User: The target is effector-associated constant component EACC1, from an unclassified Streptomyces.

Target sequence: MEIRFELLGSATDERDEDVESLHAWLAGDEGLRGQIRIEGVKKESPAGAMGSSIEVVLAVIGVSGALAQLPPLYAAWLTGRRRGRSARLTLNGLTPGQVERVLGALGPEATWQADLTGTQLTLTGLTAGQVTRVLAALPDPGQEHAGESGDA

Starting minibinder: SISLLEEALKAKSKEELEKEVKKQVDKIFKNASEKLKKNIGKLFLEQIKFQAQKYVKEKIKKKKMSREELKKIVEKFGIEELLDYYDSQQ

Predicted structure:
């Protein structure tokens, strides 16, 4: 499973700094190490577009339950940012259960597109709250988590 | 990728729209449980309704929608509040 995280907006230098900040924040987290690979990737710019965009690419290489760490990490990163930038998320390698949960978390007003294989969603114009809800919808709820006790 | 709004606008009735959405969900998610496919289909329909409402409101603002055309869309998508919006823009 892969998540591509882009920030949108017109102030390209500040946007790119924000993306680099998010990349550094996630890549520095010890809890993600060995579970989610974090890369900063330059996108090829279309002719006439605002300069090149950088995106953060998150790839699950370990336990998919590690995705549960993303919402609080994203929220913590947001406290250091003052700009309300919309985001684009491209989610690859989704299960049908993940698709249902993601679409349910967004609501009908969100702009999204599914590919013909049902394994990719492109979500455009997301608020920070919508990003948080999407990230929270990715972990599989049907398994007992190693950190949870059935007797609590 | 598929534009669900374009296909939804071509459907002649609510029943035809629902059959088309079910057809696409069955094709895309053929290995999913029937409960899961039904839930995804509902979410697709809700998104289509919202997109249709947005599209129609812009047409009404630009005076590019007749009341007859609007009634067909209202019947198909079940968005009766658009008739009130239309009358408010006259």
């Amino acid at each position: 499973m892969e998540i591509r995280f882009e920030l949108l907006g017109s102030a390209t230098d500040e946007r790119d700094e924000d993306v680099e900040s998010l990349h550094a924040w996630l890549a520095g987290d010890e809890g993600l190490r060995g579970q989610i690979r974090i890369e900063g990737v330059k996108k090829e710019s279309p002719a006439g577009a605002m300069g090149s965009s950088i995106e953060v690419v998150l790839a699950v290489i370990g336990v998919s339950g590690a995705l549960a760490q993303l919402p609080p990490l994203y929220a913590a990163w947001l406290t250091g940012r003052r700009r309300g930038r919309s985001a684009r998320l491209t989610l690859n390698g989704l299960t049908p259960g993940q698709v249902e949960r993601v679409l349910g978390a967004l609501g009908p007003e969100a702009t999204w597109q599914a590919d013909l294989t049902g394994t990719q969603l492109t979500l455009t114009g997301l608020t920070a709250g919508q990003v948080t809800r999407v990230l929270a919808a990715l972990p599989d709820p049907g398994q007992e988590h190693a950190g949870e006790s059935g007797d609590a | 990728s598929i534009s669900l709004l374009e296909e939804a606008l071509k459907a002649k009735s609510k029943e035809e729209l629902e059959k088309e959405v079910k057809k696409q969900v069955d094709k895309i998610f053929k290995n999913a449980s029937e409960k899961l496919k039904k839930n995804i289909g509902k979410l697709f329909l809700e998104q289509i309704k919202f997109q249709a409402q947005k599209y129609v409101k812009e047409k009404i603002k630009k005076k590019k929608m007749s009341r007859e055309e609007l009634k067909k869309i209202v019947e198909k998508f079940g968005i009766e509040e658009l008739l009130d919006y239309y009358d408010s823009q006259q």

All structures and binding outcomes here are computed predictions, not measurements.

Would I2F+L36F+N39Y be a predicted gain or loss for binding?

Expert: A large loss, with no reliable pose. In the starting binder's third helix, L36 rests on target P96, G97 and E100, and N39 hydrogen-bonds to E100. Aromatic rings may crowd that patch, though I2 also changes.

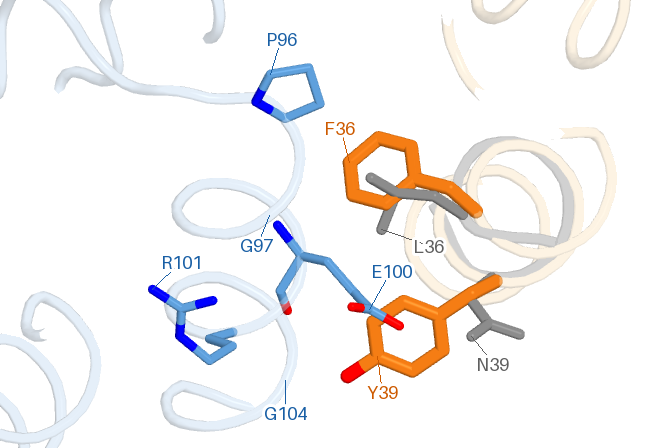
L36F and N39Y overlaid on the parent's pose near target P96, G97 and E100, with old side chains gray, new ones orange and target residues blue. Throughout, dashed lines are the polar contacts of just the one model drawn; the text goes by what most predictions agree on, which may be fewer bonds.

User: Tell me whether L36A+N39L+L43Y gains or loses predicted affinity.

Expert: It loses heavily, and its placement is uncertain. Leucine cannot make N39's hydrogen bond, alanine offers less surface, and tyrosine may not fit where L43 meets target E100, L103 and G104.

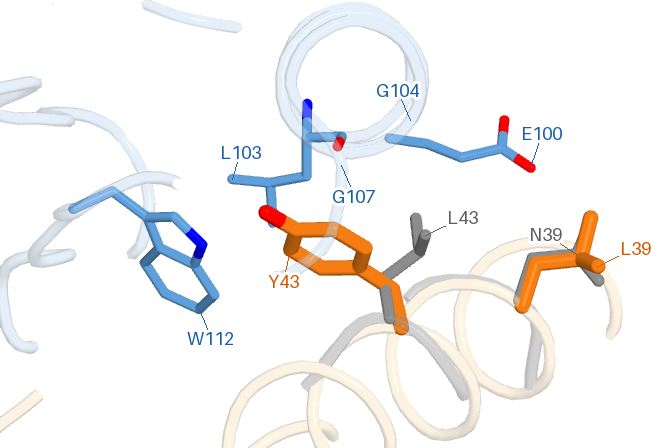
L43Y and N39L overlaid on the parent's pose near target E100, L103 and G104.

User: Would F29N+L43M+F50L make the binder better?

Expert: Probably not; it looks far worse, with no dependable pose. The binder's loop residue F29 covers target P96, V99 and G118, a largely nonpolar patch that asparagine plausibly suits poorly. The helix swaps could also contribute.

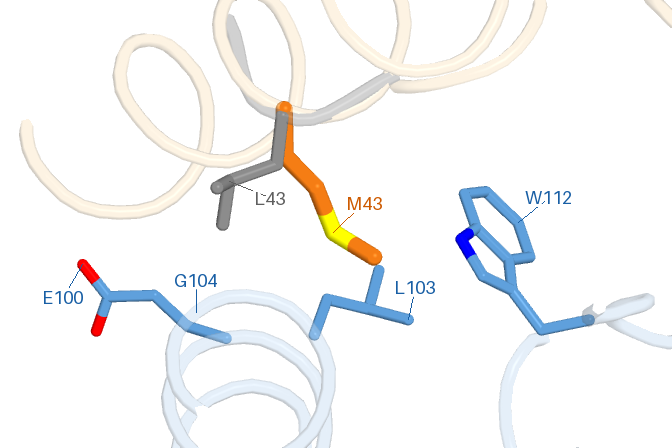
L43M overlaid on the parent's pose near target E100, L103 and W112.

User: Describe the predicted binding consequence of L36R+F50A.

Expert: Improvement. R36 keeps leucine's contacts and adds salt bridges to target E100 and D151, while A50 still touches P108 and E109. The pose shifts, bringing binder I40 onto target V99 and moving binder F44 from W112 to L116. Charge pairing and reduced bulk may both help. This candidate becomes the parent.

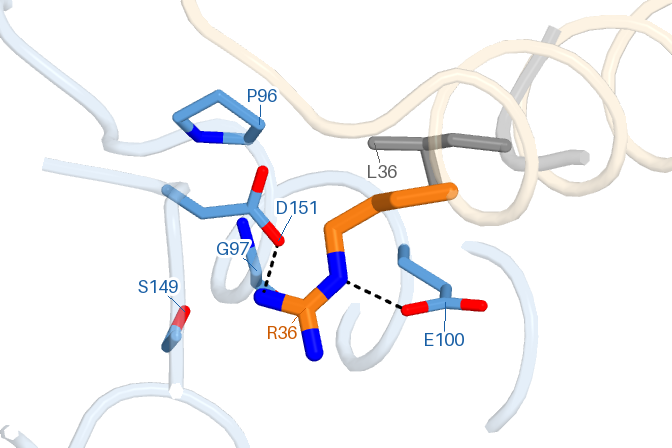
L36R beside target P96, E100 and D151.

User: Is I2M+I28F an expected gain or loss?

Expert: Neither, so the parent stays. At the end of the binder's second helix, F28 extends isoleucine's reach to target T119 and Q120. Binder L4 gains a hydrogen bond to target D115, but position 2 loses its backbone bond to L116. These changes may offset each other.

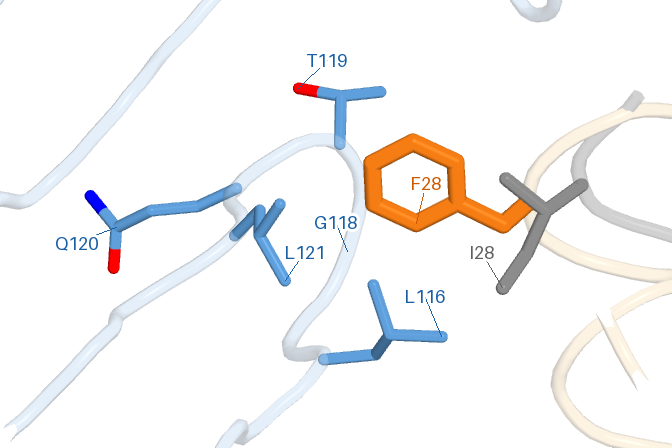
I28F beside target L116, G118 and T119.

User: Does I2M+I28F+N39R gain or lose modelled affinity?

Expert: It loses affinity. The first two swaps were neutral together, which implicates N39R. It trades a hydrogen bond with target E100 for a salt bridge, and binder I40 leaves target V99. With R36 already pairing with E100, another long, positive side chain may disturb the fit.

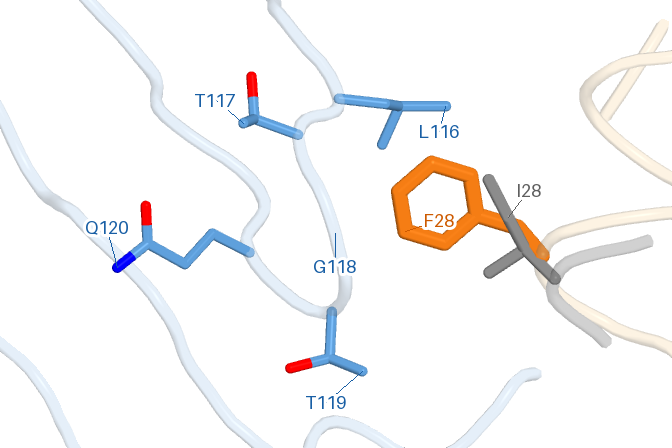
I28F beside target L116, T117 and G118.

User: Would L4P+I28H+A50F improve the binder?

Expert: Probably not; it looks much worse. The more polar H28 loses target L116, F50 keeps P108 but not E109, and binder R36 parts from target D151. P4 grazes the target as leucine did, but may strain the binder's first helix.

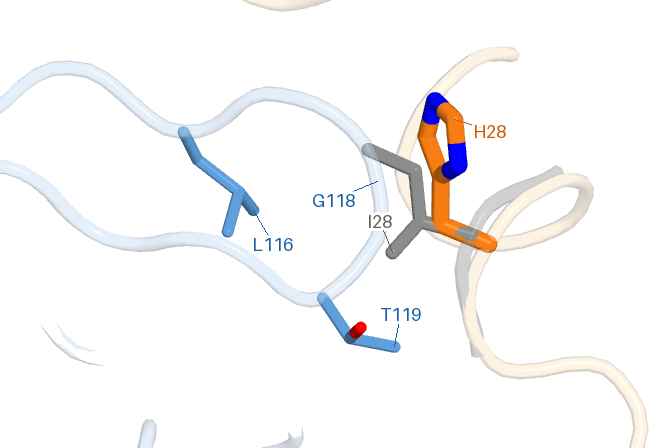
I28H beside target L116 and G118.

User: What is predicted for binding with I2E+S3M?

Expert: Decline, and a steep one, without a trustworthy pose. Binder I2 makes a backbone hydrogen bond with target L116, and S3 brushes D115. A negative charge so near that aspartate may be unwelcome, though methionine's role is untested alone.

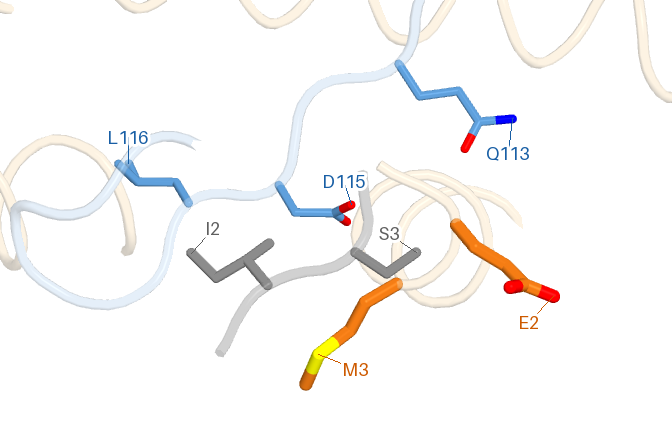
I2E and S3M overlaid on the parent's pose near target D115 and L116.

User: Would N31G+E46Q+A50H be a computed gain or loss?

Expert: A large loss. H50 hydrogen-bonds to the backbone of target P108 and trades E109 for A110, while Q46 only skims P108, where glutamate sat closely. G31 hardly reaches the target. Bulk at 50 may hurt, but the contacts do not clearly explain so large a drop.

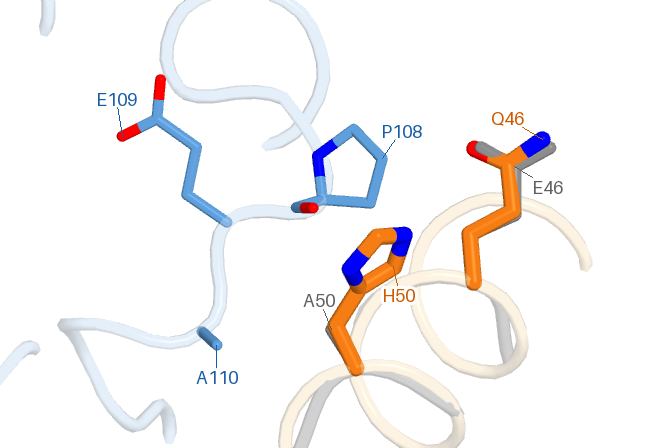
A50H and E46Q beside target P108, E109 and A110.

User: Tell me how predicted affinity moves with R36F+Q51R+K54R.

Expert: It falls sharply, leaving no credible pose. Phenylalanine cannot form R36's salt bridges, a plausible cause. The new arginines also alter positions that touch target Q113 and A110.

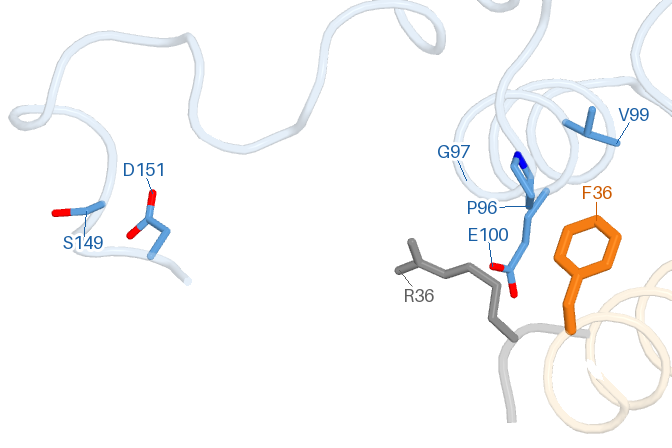
R36F beside target P96, E100 and D151.

User: Would S3N+Q51L+L82M make a better binder?

Expert: Probably, yes, and it becomes the parent. L51 keeps glutamine's contact with target Q113 and adds A110, a natural partner for a nonpolar side chain. Binder I2 now nestles against target L116. N3 only brushes A114 and D115, and M82 makes no lasting target contact. No swap can be credited alone.

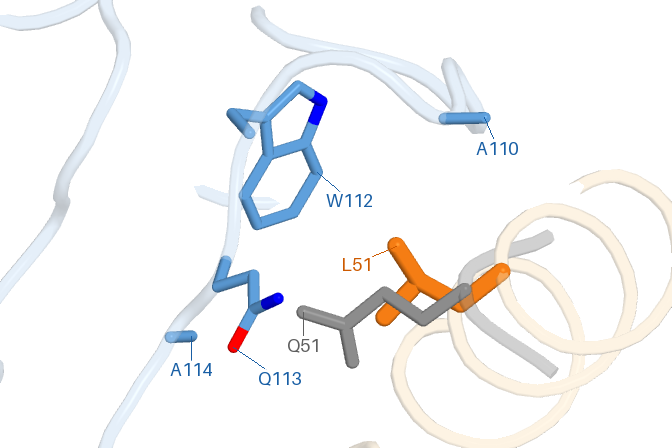
Q51L beside target A110 and Q113.

User: Sum up the expected effect of F44L+A50F on binding.

Expert: Decline. L44 keeps target L103 but loses L116. F50 spreads over P108, E109 and A110, yet binder I2, L43 and L51 each give up some contact. The ring may prop the helix away from the target.

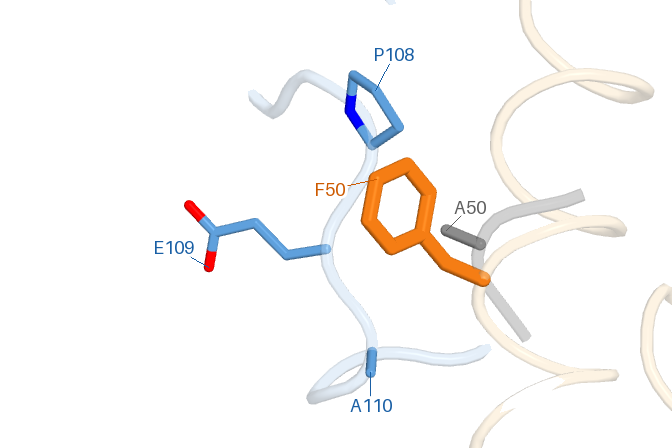
A50F beside target P108, E109 and A110.

User: Is I28L+I40F a predicted gain or loss?

Expert: A large loss, with no convincing pose. Binder I40 fits against target P96, V99 and E100, where a ring may be too big. Leucine also reshapes the side chain facing target L116 and G118.

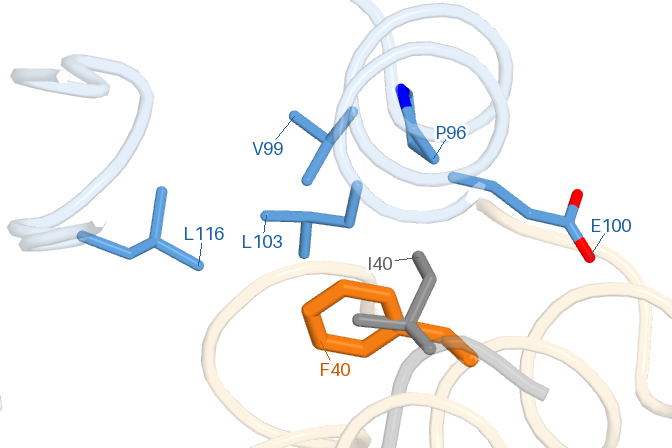
I40F beside target P96, V99 and E100.

User: Does N31G+F44L+K54N gain or lose computed affinity?

Expert: It gains, and becomes the parent. Binder N3 now hydrogen-bonds to target D115, although L51 leaves Q113. L44 again holds only L103, N54 touches A110 as lysine did, and G31 stays clear of the target. The swaps' own contacts do not explain the gain. Still, F44L and N31G are evidently tolerable here, casting more suspicion on their earlier companions at position 50.

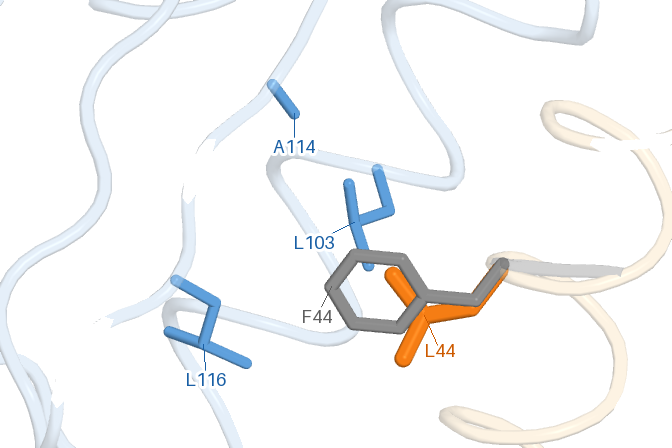
F44L beside target L103 and L116.

User: Would I40L+E46V make the binder better?

Expert: Probably not; it looks far worse. L40 still meets target V99 and E100, and V46 still meets P108, but the N3 bond to target D115 and the A50 contact with E109 disappear. Altered branching at 40, or valine's poor helix propensity, may unsettle the fit.

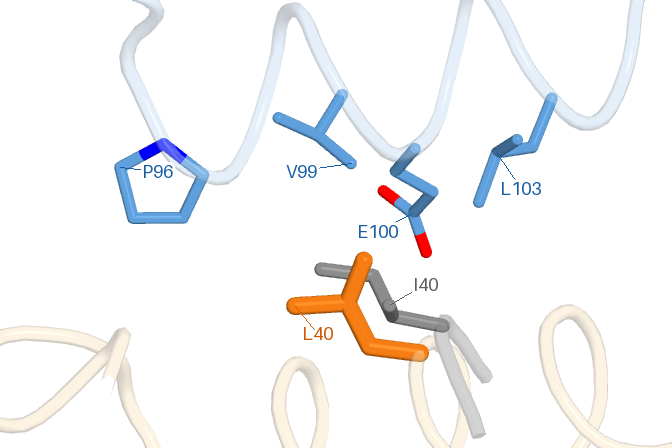
I40L beside target V99 and E100.

User: Give me a word for the modelled binding effect of L4F+F29M.

Expert: Decline, a severe one, with the pose unresolved. Binder L4 lies against target A114 and shares a backbone hydrogen bond with it, while F29 covers P96, V99 and L116. Extra bulk at 4 or the missing ring at 29 could be responsible.

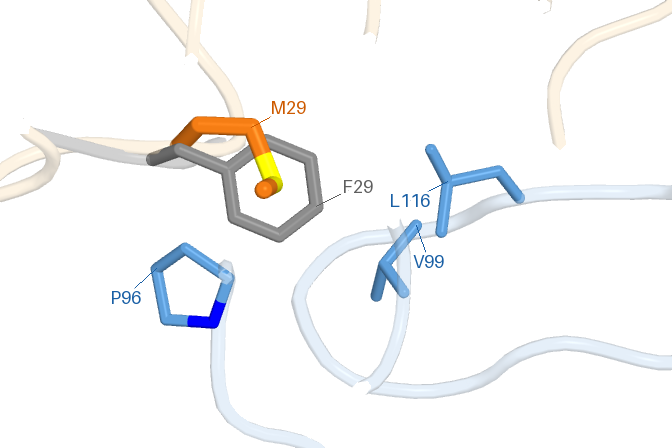
F29M beside target P96, V99 and L116.

User: Would F29L+R36T+E46V be an expected gain or loss?

Expert: A loss. L29 leaves target V99 and only grazes P96 and L116. T36 keeps P96 but loses G97 and the E100 salt bridge, while V46 stays on P108. The hydrogen bonds from binder N3 and L4 also vanish. Shorter side chains seem unable to fill this site.

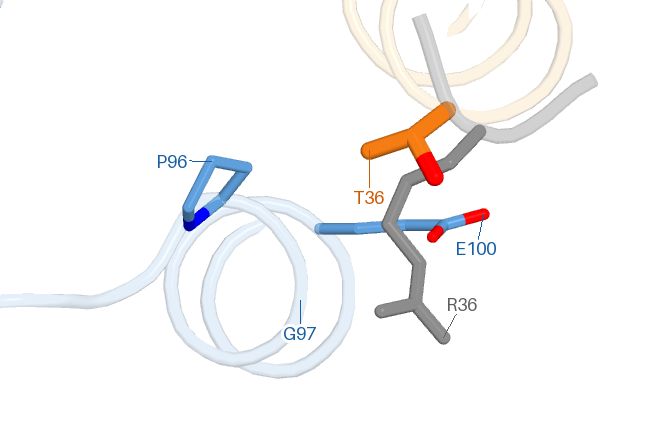
R36T beside target P96, G97 and E100.

User: Which design comes out best, and what does this target want?

Expert: The best carries S3N+N31G+L36R+F44L+F50A+Q51L+K54N+L82M. It is predicted to bind far better than the start, with a confidently modelled interface.

Final sequence: SINLLEEALKAKSKEELEKEVKKQVDKIFKGASEKRKKNIGKLLLEQIKALAQNYVKEKIKKKKMSREELKKIVEKFGIEEMLDYYDSQQ

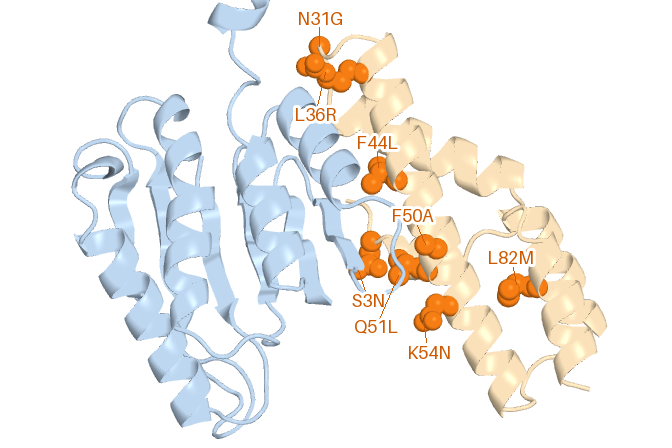
The final complex, with the target pale blue, the binder pale orange and side chains that differ from the start as orange spheres.

The predictions favor a nonpolar center, with binder I28, F29, I40, L43 and L44 covering target P96, V99, L103 and L116. Beside it, target E100 suits a salt bridge from R36 and a hydrogen bond from N39.

At the binder's N-terminus, they favor backbone pairing of I2 and L4 with target L116 and A114, plus a polar N3 facing D115. Along the target's loop from P108 to W112, the best design offers E46, a hydrogen-bonding Q47, a small A50 and a nonpolar L51.

They argue against bulk at 50, aromatics at 36, arginine at 39, and replacing F29, I40 or L43. Most of these swaps came in combination, so each preference is an inference.